Antibody Fv replacements against an Ig-like domain-containing protein

The target is an Ig-like domain-containing protein from Gammaproteobacteria: MNNHATRYGLWVLALSALSQPAQASTWQICRMDVRITEVVKRPYPQLQAQILKITPASATVECPEVGTTLTFTPETTDYQAPLPRRQWPGKGQSVRVDYRYLDGICKGDGNDYACRIKHYPLVDR

The starting Fv, numbered sequentially along each chain: VH: EVKLEESGGGLVQPGGSMKLSCVASGFTLGDYNANWVRQSPEKGLDWVAEIDDDDDDVVTHYAESVKGRFTISRDDSKNSVYLQMNNLRPEDTGIYYCTPLQPGLDYWGQGTLVTVSA VL: DVVMTQTPLSLPVSLGDQASISCRSSQSALDSDGDNYLHWFLQKPGQSPKLLIYKASNRLSGVPERFSGSGSGTDFTLKISRVEAEDLGVYFCSQSHGNSHTFGGGTKLEIK

Predicted structure:
């Protein structure tokens, strides 16, 4: 019985690795070249931009379509904070956004749909 | 480091006036919207007023309970935001916090106590 | 006029328990930009509120991974997978969709 617990411990670690949200724990990254078209004020200051070019980080990453409009709050390159407003790109400027997202399962009390954590760091070209 | 410091609170009689100040250090307050939020045991957290970030057309918003009595303003050269409170009522009693309320930012002051009592 | 309803008002737990707090908004917090403008704060005694989760599910940098937010539209949930002593206090949701901000009434997370 106790020897099975040790062997189950190894299997539990393997099952834990399989049961970790590996499909949800890996950042999906879309490198996007965008042109800023507008600054919107509500609900918070954000940028609107037209997507000019998209390079997925791998063939399985799903990305927005070129030509669509993106609304986002620009973030520091490490995506830890919103970019201060005075550092925002201006209307008409083209910039690179490393759109990154993690998908998970929102199975809390109210929802059974996929939920997504999203970040929009501006990066050097 | 990043700091917001509210001041100007105190005891005031109903019908009185008071002006609160909030000074930011360690960051530029003009990069963000600024808000006053108050807290009391009876009402909990209660948003009061918002002023837009530092750009050409400054816009303000007020909770219905304070509209016409309170005025939010900012002076970005002093890295400060203010709340002028007129015709104060006992229900305006609370701790008043200054904060951007910006998603992704956690900047709050320690608050200043306003007591409206006869 | 947005009304935010939190349940429960008080949530007694033992350390190590999972905790779940509900927030319901009378109007949708989902914006046309695809984000829900619903946020979660923790206030410990004698302190200012601290942001934990913004836009329904985004953890602020430095917030432990045991905190997670979920939901969309009008129904939102904050979960704490394993409650620690430092997690005790009052949790508030807030909605910032539109020209105003509205806070929920709070949920006190306390020891049984």
């Amino acid at each position: 019985m106790n020897n099975h617990a040790t062997r189950y411990g190894l299997w539990v670690l393997a099952l834990s690795a399989l049961s970790q949200p590996a499909q949800a724990s890996t950042w999906q990254i879309c490198r996007m070249d965008v042109r800023i078209t507008e600054v919107v004020k509500r609900p918070y200051p954000q940028l609107q931009a037209q997507i000019l070019k998209i390079t997925p980080a791998s063939a399985t990453v799903e990305c927005p379509e070129v030509g669509t409009t993106l609304t986002f709050t620009p973030e520091t390159t490490d995506y830890q904070a919103p970019l201060p407003r005075r550092q925002w790109p201006g209307k008409g400027q083209s910039v690179r956004v490393d759109y990154r997202y993690l998908d998970g399962i929102c199975k809390g009390d109210g929802n059974d749909y996929a939920c997504r954590i999203k970040h929009y760091p501006l990066v050097d070209r | 480091e990043v700091k917001l410091e509210e001041s100007g609170g105190g005891l005031v009689q109903p019908g009185g006036s008071m002006k609160l100040s909030c000074v930011a250090s360690g960051f530029t307050l003009g990069d963000y919207n600024a808000n006053w939020v108050r807290q009391s045991p009876e009402k909990g957290l209660d948003w009061v007023a918002e002023i837009d970030d530092d750009d050409d057309d400054v816009v303000t918003h007020y909770a219905e309970s304070v509209k016409g009595r309170f005025t939010i303003s900012r002076d970005d050269s002093k890295n400060s935001v203010y709340l002028q409170m007129n015709n104060l009522r006992p229900e305006d009693t609370g701790i008043y916090y200054c904060t951007p309320l910006q998603p992704g930012l956690d900047y709050w002051g320690q608050g200043t106590l306003v007591t409206v009592s006869a | 006029d947005v009304v935010m309803t939190q349940t429960p008002l008080s949530l007694p737990v033992s350390l190590g328990d999972q905790a779940s707090i509900s927030c319901r908004s009378s109007q949708s917090a989902l914006d046309s930009d695809g984000d829900n403008y619903l946020h979660w704060f923790l206030q410990k005694p004698g302190q200012s509120p601290k942001l934990l989760i913004y836009k329904a599910s985004n953890r602020l940098s430095g917030v432990p991974e045991r905190f997670s937010g979920s939901g969309s539209g009008t129904d939102f949930t904050l979960k704490i997978s394993r409650v620690e002593a430092e997690d005790l206090g009052v949790y508030f949701c807030s909605q910032s969709h539109g020209n105003s901000h509205t806070f929920g009434g709070g949920t006190k997370l306390e020891i049984k």

All structures and changes in binding described here are computed predictions, not laboratory measurements.

The first mutant, heavy-chain D53Y in CDR-H2 with light-chain S96G in CDR-L3, is predicted to strengthen binding. The tyrosine trades salt bridges with target K41 and R85 for packing against both residues and P45. The glycine gives up serine's hydrogen bond to target Y44, which bonds to light-chain H39 instead. Neither replacement can be credited alone, and both are carried forward.

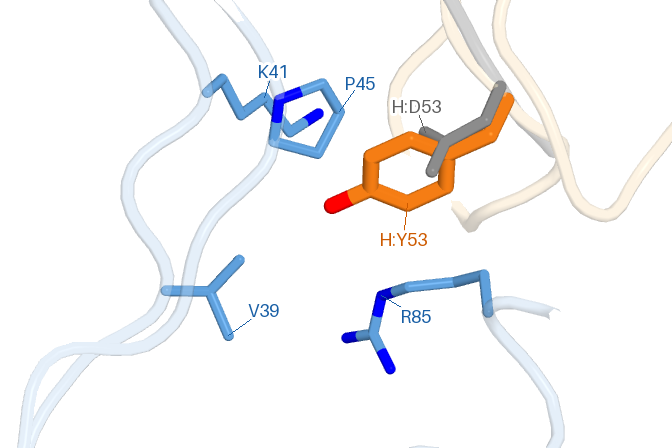
Heavy-chain D53Y, with the old side chain gray, the new one orange, and target V39, K41, P45 and R85 blue. In every panel, a dashed line is a polar contact in that particular model; a bond that most other predictions lack is treated as absent in the text.

Heavy-chain L105G in CDR-H3, with light-chain S61T in CDR-L2 and G96N, leaves predicted affinity about the same. The leucine's packing on target P82 disappears, the threonine bonds to target H119 instead of Q80, and the asparagine rests against target P43. The pose shifts, and new contacts may offset the losses. None of the replacements is kept.

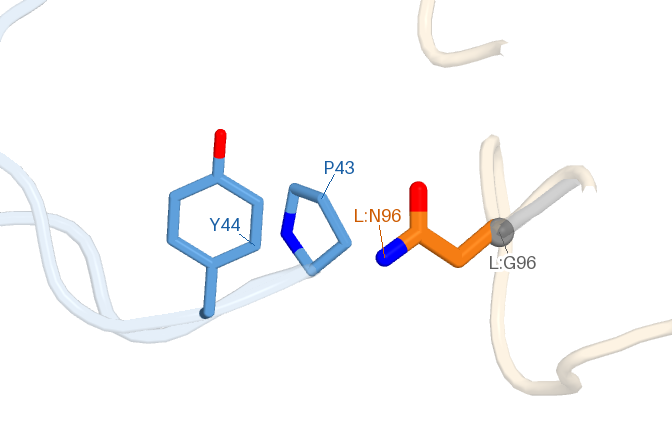
Light-chain G96N near target P43 and Y44, with the old binder overlaid on the new pose.

Predicted affinity is much lower with heavy-chain D31S and Y32L in CDR-H1 plus Y53L. In the best design so far, these positions cover target K41, P45 and P84 through R86. The mutant has no reliable pose, so the damage cannot be traced to one replacement.

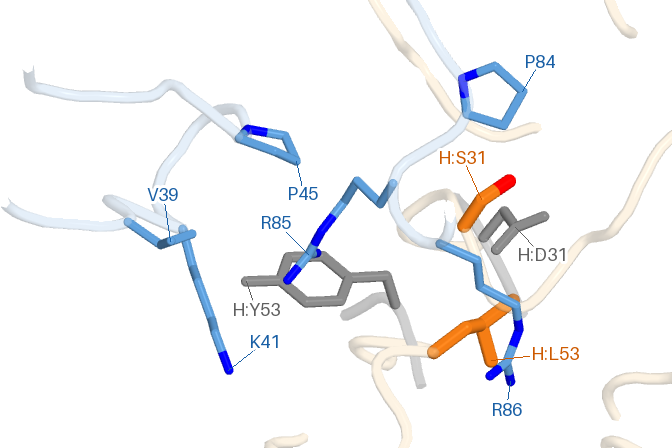
Heavy-chain D31S and Y53L with target K41, P45, P84, R85 and R86.

Heavy-chain P103W in CDR-H3 with light-chain Y37I in CDR-L1 is predicted to weaken binding greatly. Both original residues lie against target Y44, and the light-chain tyrosine also hydrogen-bonds to target Q46. Disturbing the fit around Y44 is a plausible cause, but the modelled placement is too uncertain to show it.

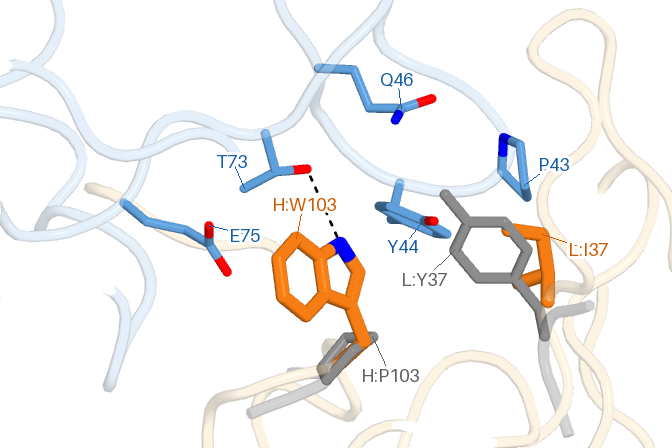
Heavy-chain P103W and light-chain Y37I with target P43, Y44 and Q46.

Pairing heavy-chain D31L with Y53E lowers predicted affinity sharply. It removes an aspartate that bonds to the backbone of target R85 and R86, and a ring that packs against target K41, P45 and R85. No dependable pose emerges, so the new contacts are unknown.

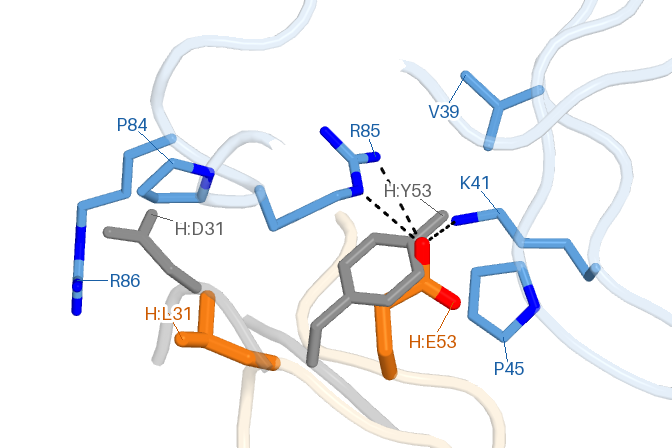
Heavy-chain Y53E and D31L with target K41, P45, R85 and R86.

On its own, heavy-chain D55W in CDR-H2 is predicted to weaken binding greatly. The tryptophan reaches target V39 and W88 but forfeits a salt bridge to target K41. Heavy-chain D52 also loses its bridge to that lysine, and heavy-chain Y53 comes away from target K41 and P45. Added hydrophobic contact seems a poor exchange for the acidic cluster around the lysine.

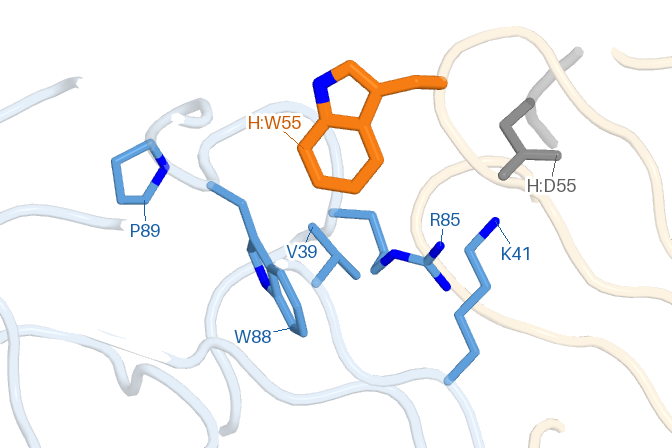
Heavy-chain D55W with target V39, K41, R85 and W88.

With light-chain G98M and N99Q in CDR-L3, predicted affinity is lower. Both old residues hydrogen-bond to target R42, the glycine through its backbone, whereas neither new one keeps a stable contact. Releasing the arginine probably contributes, and the first mutant remains the best design so far.

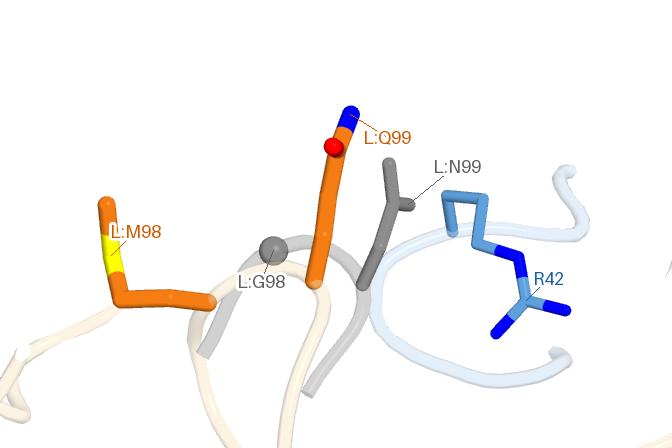
Light-chain G98M and N99Q with target R42.

Light-chain S57F in CDR-L2 is predicted to strengthen binding. Serine only grazes target C106, R116 and I117, while phenylalanine packs against C115 and I117. The ring likely helps by covering a nonpolar patch that a small polar side chain leaves open. This replacement is kept.

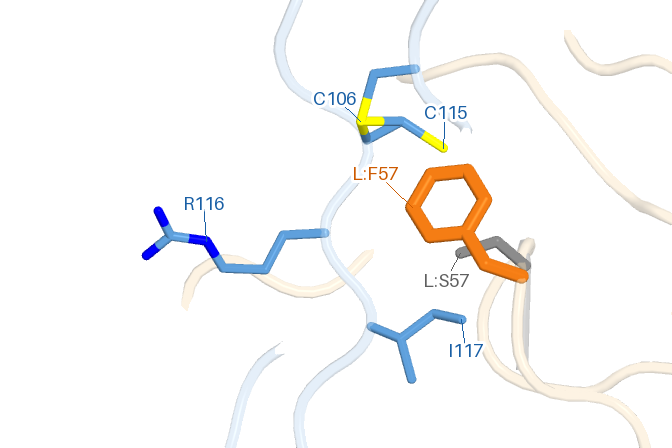
Light-chain S57F with target C106, C115, R116 and I117.

Heavy-chain D52G in CDR-H2 together with light-chain Y37R gives lower predicted affinity. Glycine loses the salt bridges to target K41 and R42, and neighbouring heavy-chain Y53 loses its packing. The arginine still lies against target Y44 but lacks the tyrosine's hydrogen bond to Q46. Either replacement could be responsible.

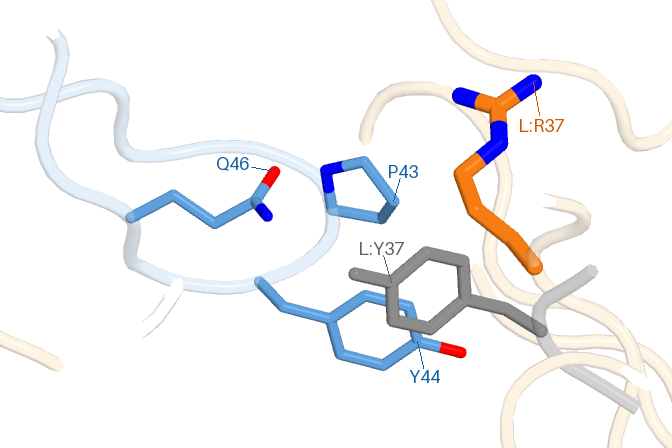
Light-chain Y37R with target P43, Y44 and Q46.

Heavy-chain D57F in CDR-H2 and light-chain G34Y in CDR-L1 make little difference to predicted binding. Before and after, these positions only brush target K41 and K118, respectively, so the rings apparently find little to bury. Neither is adopted.

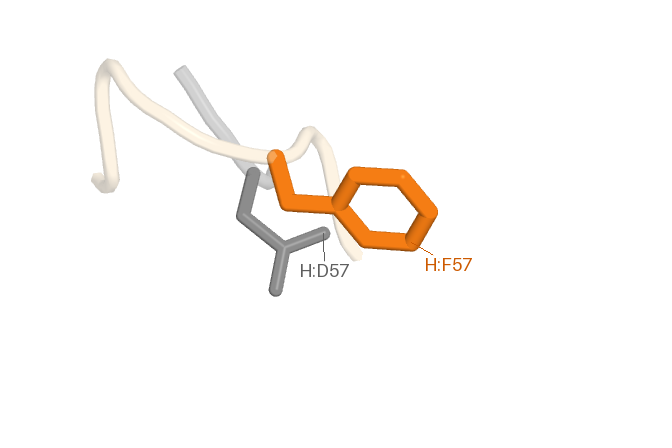
Heavy-chain D57F, with the old binder overlaid on the new pose and no target residue near enough to draw.

The mutant combining heavy-chain P103L with light-chain G96L and G98V has much lower predicted affinity. Heavy-chain L103 still meets target Y44, and the valine gains contacts with target R42 and P43. However, the hydrogen bonds from light-chain G96 and H39 to target Y44 vanish, as does that from light-chain D33 to target Q46. The new side chains may together distort the pocket around Y44.

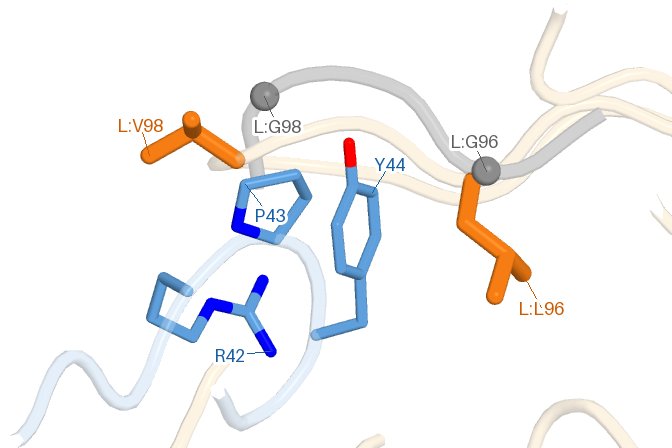
Light-chain G98V and G96L with target R42, P43 and Y44.

Light-chain F57H is predicted to weaken binding. Histidine keeps contact with target C115 and adds C106, but no longer packs against I117. As with serine, a more polar side chain appears to suit this patch less well, so phenylalanine stays.

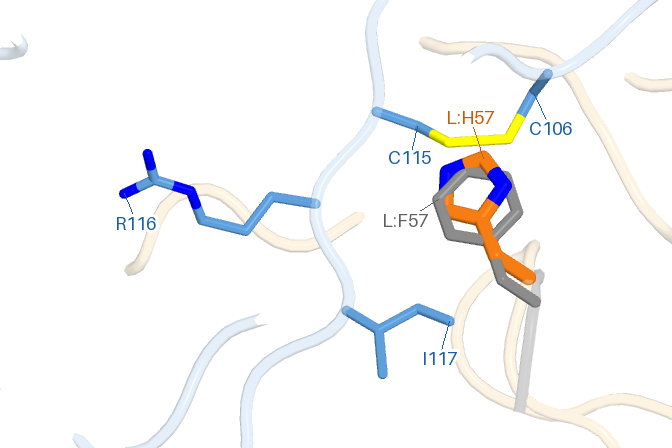
Light-chain F57H with target C106, C115, R116 and I117.

Predicted affinity is higher with heavy-chain Q102L in CDR-H3 plus light-chain D31L in CDR-L1 and G98K. Light-chain L31 packs against target P43 and Y44, where aspartate made little contact, and the lysine bonds to target R42 through its own backbone. Heavy-chain L102 gives up packing on target P82 and only skims Y44 and P45. Better nonpolar cover of P43 and Y44 may explain the gain, though no replacement is isolated. All three are carried forward.

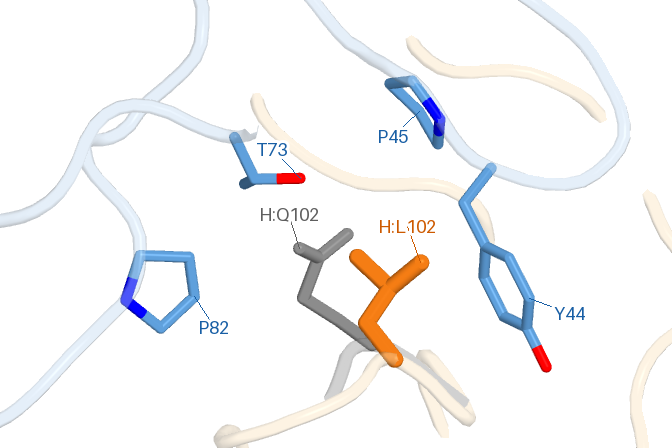
Heavy-chain Q102L with target Y44, P45, T73 and P82.

Heavy-chain D57Y and P103K with the light-chain reversion G96S are predicted to weaken binding. The tyrosine retains a backbone hydrogen bond to target K41, and the lysine exchanges proline's packing on target Y44 for hydrogen bonds to Y44 and Q80 and contact with P82. Serine touches target Y44 but loses glycine's backbone bond to it. Light-chain L31 and heavy-chain L105 also lose packing, which the new bonds apparently cannot repay.

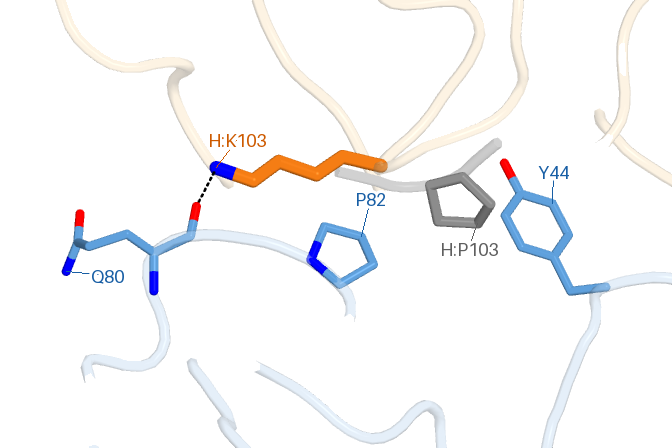
Heavy-chain P103K with target Y44, Q80 and P82.

Heavy-chain Y32L alone lowers predicted affinity. Tyrosine rests on target P84, whereas leucine makes no lasting contact, and adjacent heavy-chain D31 loses its backbone bond to target R85. An aromatic face against the proline probably helps seat this loop.

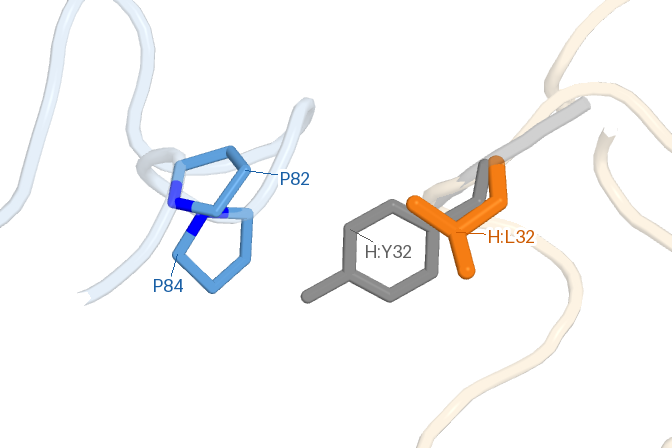
Heavy-chain Y32L with target P82 and P84.

Light-chain N99D leaves predicted affinity essentially unchanged. Both side chains sit at the fringe of target R42, and the added charge forms no salt bridge with it. The replacement is not kept.

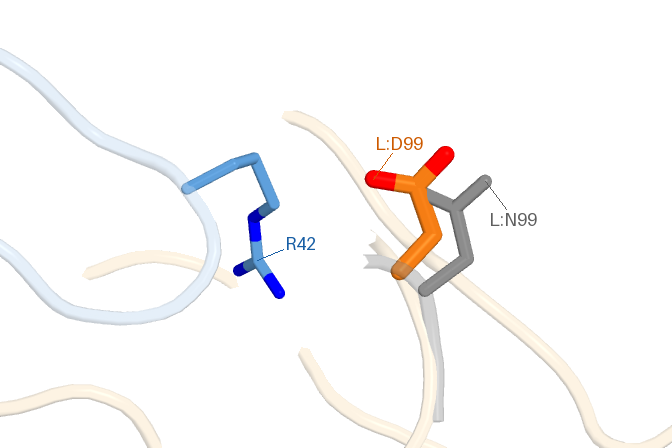
Light-chain N99D with target R42.

The best design overall carries heavy-chain D53Y and Q102L with light-chain D31L, S57F, S96G and G98K. Its predicted affinity is much higher than the starting design's, and its interface is modelled with confidence.

Final sequence: VH: EVKLEESGGGLVQPGGSMKLSCVASGFTLGDYNANWVRQSPEKGLDWVAEIDYDDDDVVTHYAESVKGRFTISRDDSKNSVYLQMNNLRPEDTGIYYCTPLLPGLDYWGQGTLVTVSA VL: DVVMTQTPLSLPVSLGDQASISCRSSQSALLSDGDNYLHWFLQKPGQSPKLLIYKAFNRLSGVPERFSGSGSGTDFTLKISRVEAEDLGVYFCSQGHKNSHTFGGGTKLEIK

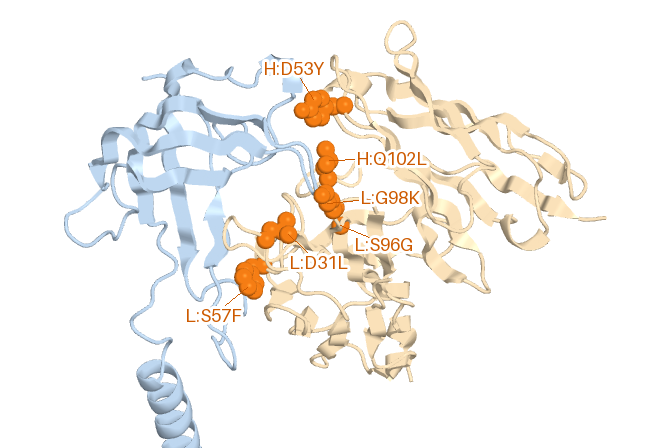
The final complex, with the target pale blue, the binder pale orange and side chains that differ from the start as orange spheres.

The predictions favor a binder that encloses the target loop from K41 to P45. Acidic heavy-chain E50, D52 and D55 pair with target K41 and R42, while aromatic heavy-chain Y53 packs alongside. Target Y44 sits against heavy-chain P103 and light-chain L31 and Y37, with hydrogen bonds to light-chain H39 and the G96 backbone. Beyond this loop, heavy-chain D31 and an aromatic Y32 hold target P84 through R86, light-chain D33 and Y37 bond to target Q46, and a hydrophobic ring at light-chain 57 covers the patch around target C115.

They disfavor removing the acids that bridge to target K41, putting leucine at heavy-chain 32, or making light-chain 57 polar. Mutants that alter heavy-chain P103 or light-chain Y37 all have lower predicted affinity, though each carries other replacements too. Rings or charges added where they scarcely reach the target bring no predicted gain.